Client: I have a 64-residue minibinder designed against bacteriohemerythrin from Psychromonas.

The target sequence is MKPFNSAVKVDLVPWDEEYNIGIALIDEQHKKLMAVVNELINAVNEDLKNEVILSCFDKLYDYTIYHFKSEEQYFFSLDKADTELHKLQHKHFIEQLDNVKQSLKTDDVSNELLWYLTDWLLIHIQHDDKKFLNKYPKNSV

The starting binder is MTPRERFLRAFEAAADELIARGFRPRRSSRKERLEAALYILDRVSDELTPELNPLFHENFRRMR

How does it sit?

Consultant: The structures and effects I describe all come from computer predictions, with no experiment to confirm them. The binder lays its second and third helices against a mostly helical face of the target. From helix 2, Leu34, Ala37, Leu38 and Leu41 cover target Leu122, Ile123, Gln126 and His127. Binder Arg30 reaches target Asp11, Val13 and Thr118, while binder Arg33 forms a salt bridge with target Asp119. From helix 3, Asn53 hydrogen-bonds to target Asp128, His57 hydrogen-bonds to target Trp120, and Phe60 rests on target Ile123.

Client: What does L34R+L48R do?

Consultant: It is expected to hurt badly, so the starting design stays. Binder Leu34 lies against target Leu122, Ile123 and Gln126, while loop residue Leu48 grazes target His127. The mutant has no reliable pose. A charge on that greasy patch is plausibly costly, though either edit could be responsible.

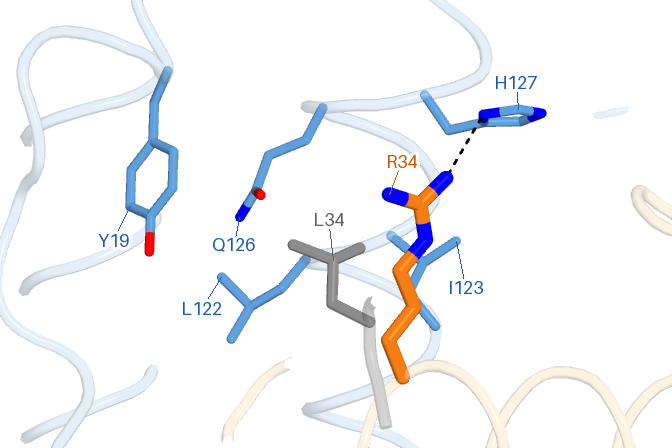
L34R beside target Leu122, Ile123 and Gln126, with the old side chain gray, the new one orange and target residues blue. These views use one predicted model apiece and draw its polar contacts as dashes; only those that persist from model to model count as bonds in the text.

Client: And R30E+L34I?

Consultant: The pair is predicted to be harmless, but with no gain it is not kept. Glu30 still touches target Val13 and Leu122, trading arginine's hydrogen bonds to target Asp11 and Thr118 for one to Tyr19. Ile34 retains target Leu122 and Ile123 and exchanges Gln126 for Asp119. Arginine appears dispensable at position 30.

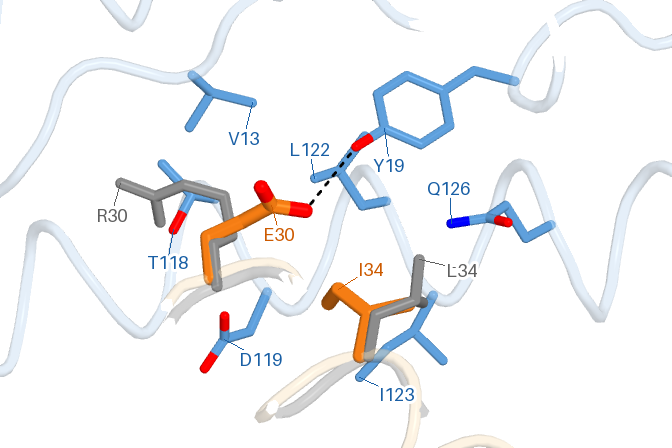
R30E and L34I among target Val13, Tyr19, Leu122 and Ile123.

Client: How about L41Q+N53F?

Consultant: Predicted affinity decreases sharply, and no dependable pose emerges. Binder Leu41, which covers target His127, turns polar, while phenylalanine cannot make Asn53's hydrogen bond to target Asp128. Either loss could matter, and both original residues stay.

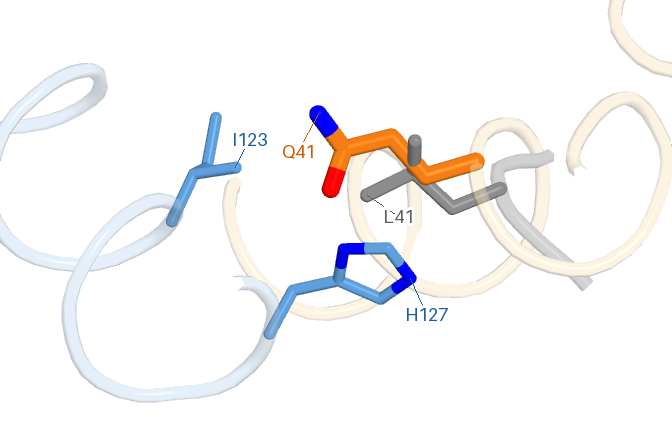
L41Q near target Ile123 and His127.

Client: What happens with S28A+F60W?

Consultant: The modelled interaction gets stronger, making this the best design so far. Trp60 preserves phenylalanine's contact with target Ile123 and adds a hydrogen bond to target Asp119, which its ring NH makes possible. Ala28, in a loop, only brushes target Trp115. Elsewhere, binder Arg30 pairs with target Asp119 and binder Leu34 reaches target Tyr19. Tryptophan is the likelier contributor, but it is not tested alone.

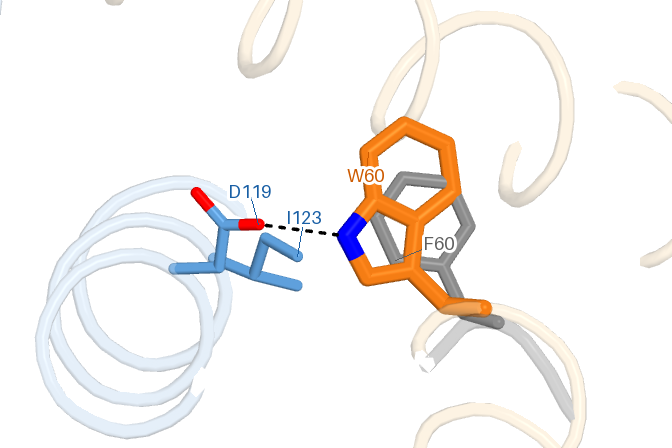
F60W next to target Asp119 and Ile123.

Client: What would R4E+R30P add to that?

Consultant: The predicted effect is positive, and both edits carry forward. Position 4, in helix 1, has no lasting target contact either way. Pro30 gives up arginine's hydrogen bonds and salt bridge and simply rests on target Asp11 and Val13. Binder Lys31 gains a salt bridge to target Asp16, though binder His57 loses its hydrogen bond to target Trp120. Proline often suits the start of a helix and may steady helix 2 here.

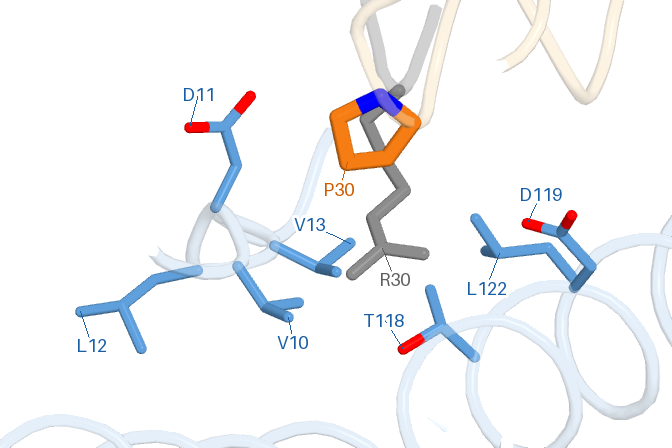
R30P near target Asp11, Val13 and Thr118.

Client: Does L38I+H57R change things?

Consultant: It is predicted to be harmful and is dropped. Ile38 holds target His127 but loses Gln126. Arg57 stays against target Trp120 and Ile123, adding a hydrogen bond to the Trp120 backbone and a salt bridge to Asp128. Those additions do not secure a gain, perhaps because branched isoleucine fits less well.

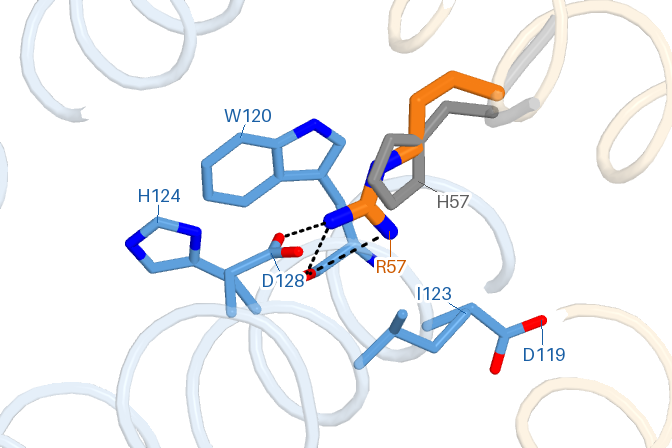
H57R among target Trp120, Ile123 and Asp128.

Client: What about R61K+R64E, at the binder's tail?

Consultant: Predicted affinity is about unchanged, so the arginines remain. Lys61 only skims target Tyr116, where arginine lay against it, and Glu64 lets go of target Trp115. Binder Arg26 now meets Trp115, which may compensate, or these edge contacts may count for little.

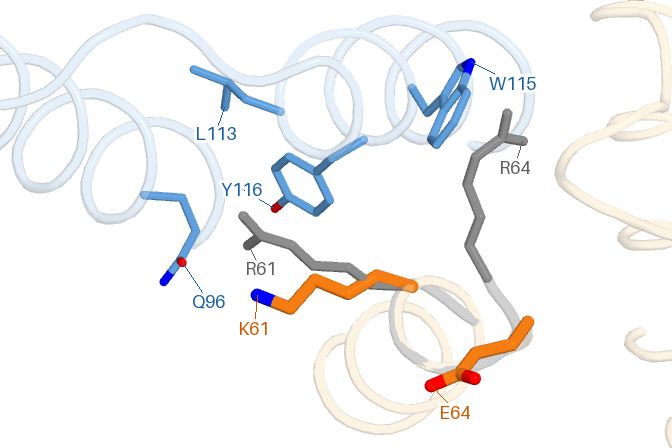
R61K and R64E near target Trp115 and Tyr116.

Client: And D16R+L48Y?

Consultant: This is expected to help, and it becomes the best design so far. Where Leu48 hardly reached target His127, Tyr48 settles against it, plausibly because a broad ring covers histidine better. Binder position 16, in helix 1, makes no consistent contact before or after, although the charge reversal could contribute indirectly.

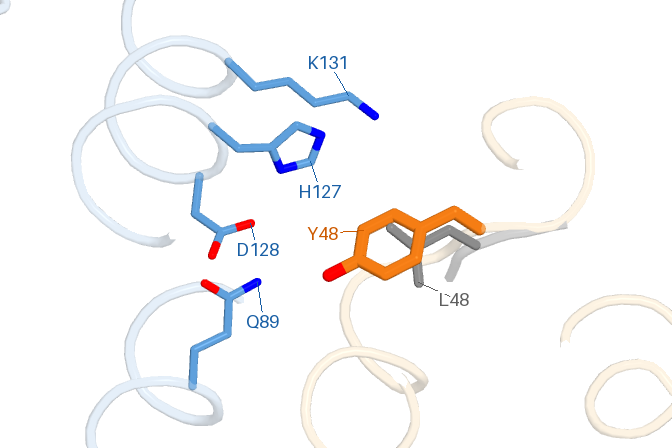
L48Y beside target His127 and Asp128.

Client: How does L34F+N53Q fare?

Consultant: The modelled interaction gets much weaker, so neither edit stays. Phe34 retains target Leu122, Ile123 and Gln126 but loses Tyr19. Gln53 keeps the hydrogen bond to target Asp128 and also touches Trp120. Meanwhile, binder Leu38 comes off target Gln126 and His127, and binder Lys31 loses its salt bridge. The larger side chains may be shifting helix 2.

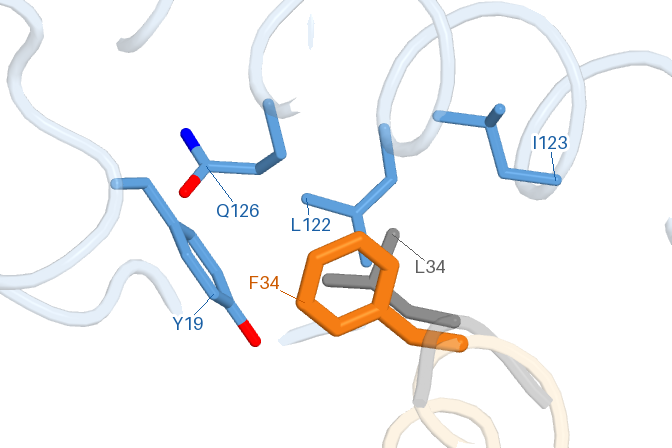
L34F among target Tyr19, Leu122, Ile123 and Gln126.

Client: What is the effect of A37D+L41Y?

Consultant: The predicted effect is strongly negative, with no trustworthy pose, and the mutant is set aside. Binder Ala37 sits on target Ile123, where aspartate would probably bury a charge close to acidic target Asp119. Tyrosine may also be too bulky for Leu41's place against target His127.

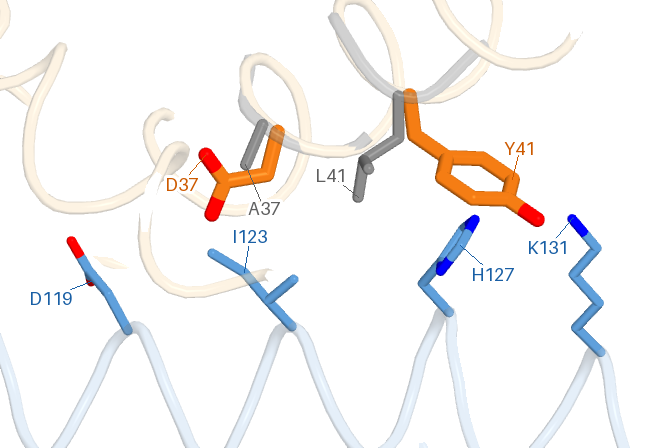
L41Y and A37D laid onto the earlier design's pose, near target Asp119, Ile123 and His127.

Client: And L41I+R61H?

Consultant: Predicted affinity decreases, so the best design so far stands. Ile41 still meets target His127, and His61 keeps target Tyr116 while adding Glu112. However, binder Leu38 loses target Gln126, which hints at a less snug fit along helix 2.

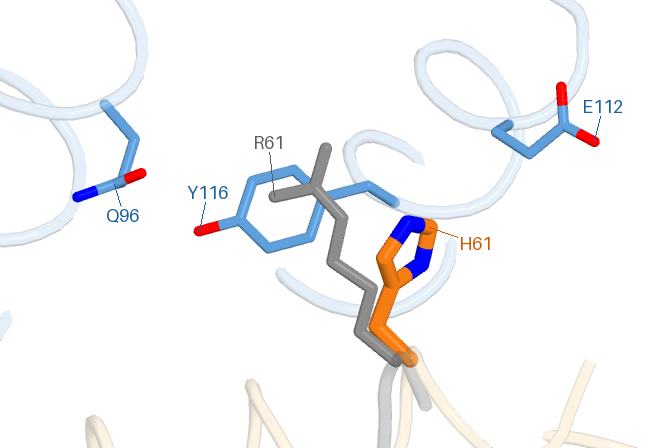
R61H near target Glu112 and Tyr116.

Client: What do you expect from R26Q+K31R?

Consultant: The modelled interaction is about as strong as before, and the pair is not adopted. Gln26 gives up a faint loop contact with target Glu112. Arg31 keeps lysine's salt bridge to target Asp16 and adds one to Glu18. Either positive side chain seems to serve this acidic patch.

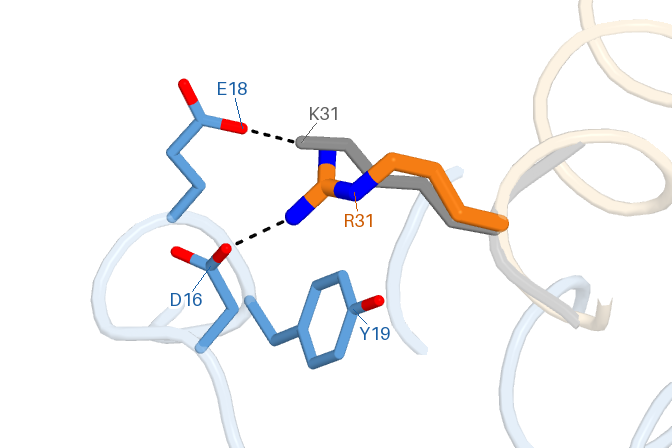
K31R facing target Asp16, Glu18 and Tyr19.

Client: How about Y48T+R64W?

Consultant: It is predicted to be very harmful and is discarded. Thr48 loses tyrosine's contact with target His127, while Trp64 lies on target Trp115 much as arginine does. The short threonine is the likelier cause, which fits the earlier gain with tyrosine.

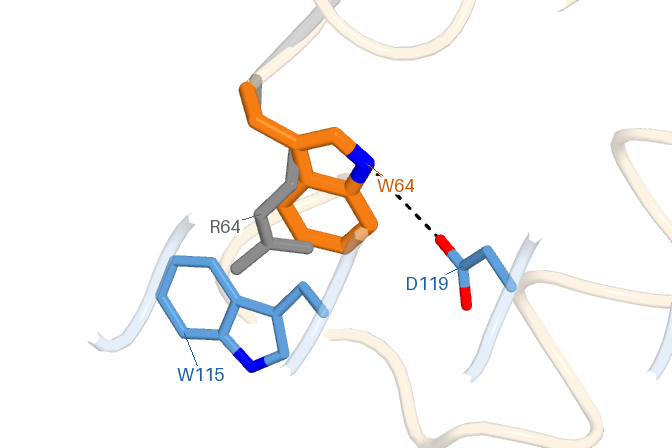
R64W near target Trp115 and Asp119.

Client: And R26A+R61F?

Consultant: Predicted affinity falls steeply, so both arginines stay. Ala26 exchanges a light touch on target Glu112 for one on Trp115. Phe61 leaves target Tyr116 for Trp115, suggesting a shifted fit. Lysine is tolerated at 61 while both mutants with rings there do worse, so a flexible positive chain may suit it.

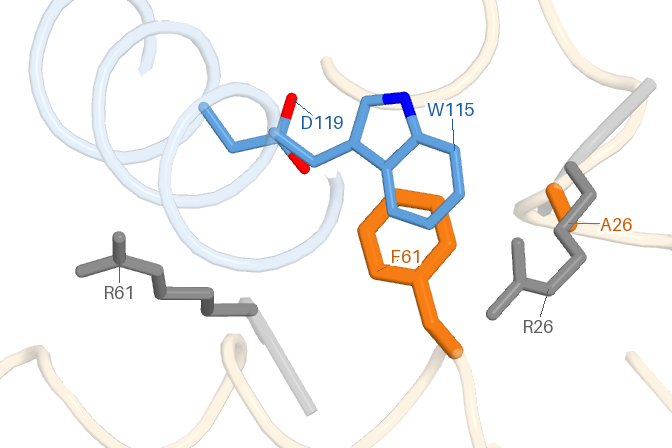
R61F and R26A near target Trp115 and Asp119, with the old binder laid onto the new pose.

Client: What does K31M+F56K do?

Consultant: It is expected to hurt greatly, leaving no convincing pose, and is not kept. Methionine cannot form Lys31's salt bridge with target Asp16. Lysine at 56 replaces a helix 3 ring lying on target Ile123 with a charge. Both are plausible costs.

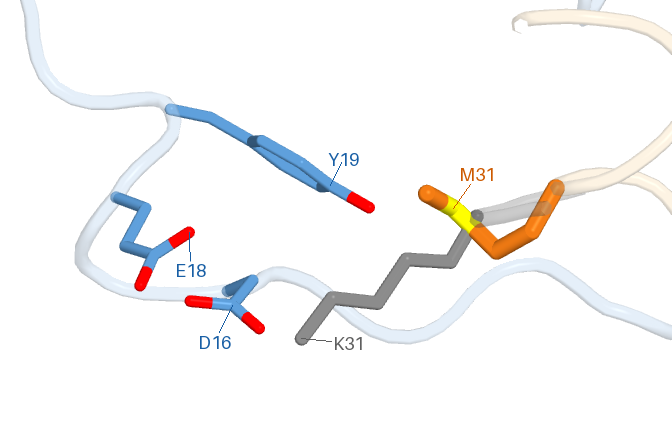
K31M near target Asp16, Glu18 and Tyr19.

Client: What about L34I+L41Q together?

Consultant: The modelled interaction becomes far weaker, so both leucines remain. Ile34 holds only target Leu122, losing Tyr19, Ile123 and Gln126, and binder Lys31's salt bridge disappears. Gln41 still touches target His127. Since L34I is tolerated in an earlier mutant and both L41Q mutants fare badly, I suspect the glutamine, although the backgrounds differ.

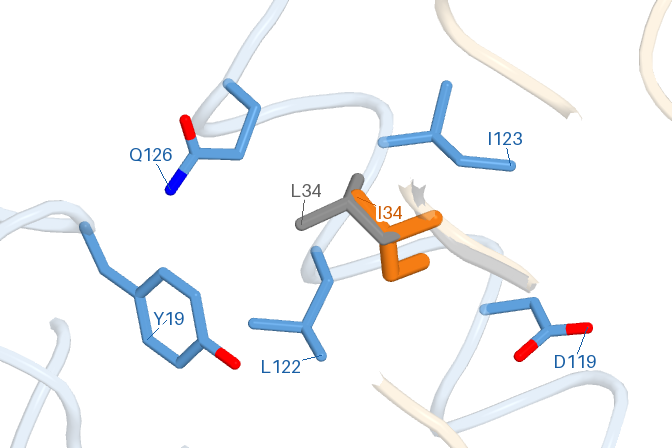
L34I among target Tyr19, Leu122, Ile123 and Gln126.

Client: And S29K+W60H?

Consultant: The predicted effect is heavily negative, the pose is uncertain, and the edits are dropped. Binder Ser29, in the loop before helix 2, just grazes target Asp11. Trp60 both hydrogen-bonds to target Asp119 and covers Ile123, and the smaller, more polar histidine may be unable to do both.

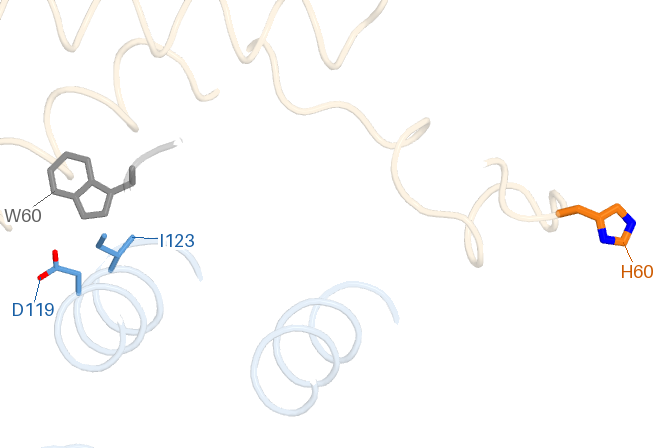
W60H laid onto the earlier design's pose, beside target Asp119 and Ile123.

Client: How does A37I+Y48F come out?

Consultant: Predicted affinity decreases greatly, so it is not adopted. Phe48 keeps tyrosine's contact with target His127, and Ile37 touches target Asp119 as well as Ile123. But binder Leu34 loses target Ile123, Leu38 loses target Gln126, and Lys31 loses its salt bridge. The extra bulk at 37 may wedge helix 2 away, though the missing tyrosine hydroxyl could also matter.

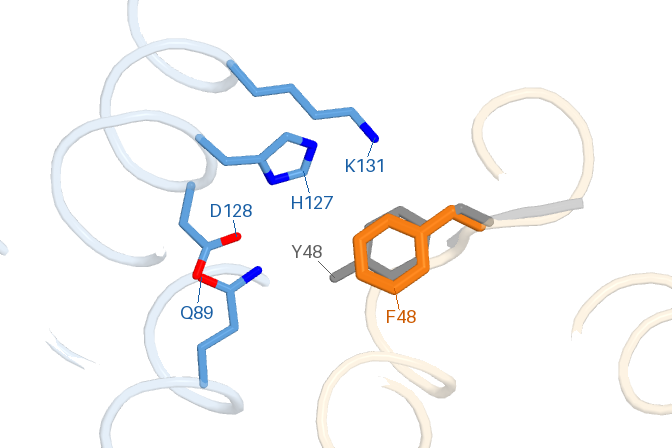
Y48F beside target His127 and Asp128.

Client: Which design is best overall?

Consultant: The one carrying R4E+D16R+S28A+R30P+L48Y+F60W. Its modelled interaction is far stronger than the starting design's, and its interface is predicted with confidence.

Its sequence is MTPEERFLRAFEAAARELIARGFRPRRASPKERLEAALYILDRVSDEYTPELNPLFHENWRRMR

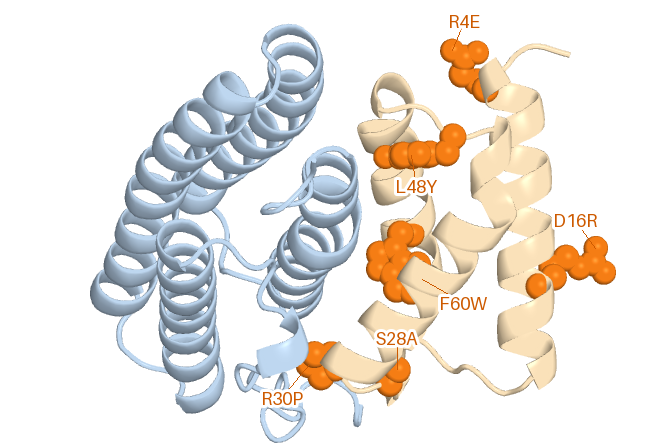
The final complex, with the target pale blue, the binder pale orange and side chains that differ from the start as orange spheres.

Client: So what does this target want from a binder?

Consultant: The predictions favor a close, mostly nonpolar fit over target Leu122, Ile123, Gln126 and His127. On the binder, that means leucines at 34, 38 and 41, a small alanine at 37, phenylalanine at 56 and tyrosine at 48. Tryptophan at 60 covers target Ile123 while hydrogen-bonding to Asp119, and proline at 30 rests on target Asp11 and Val13.

Around that core, they favor lysine or arginine at 31 for target Asp16, and either at 61 near target Tyr116. The best design also retains Arg33 for target Asp119, Asn53 for target Asp128 and His57 for target Trp120.

The edits come in pairs, so single positions remain uncertain. Still, the predictions argue against charges at binder positions 34, 37 and 56, extra bulk at 34 and 37, replacing Leu41, smaller residues at 48 and 60, and rings at 61. An added contact seems worth little if helix 2 loses its close fit.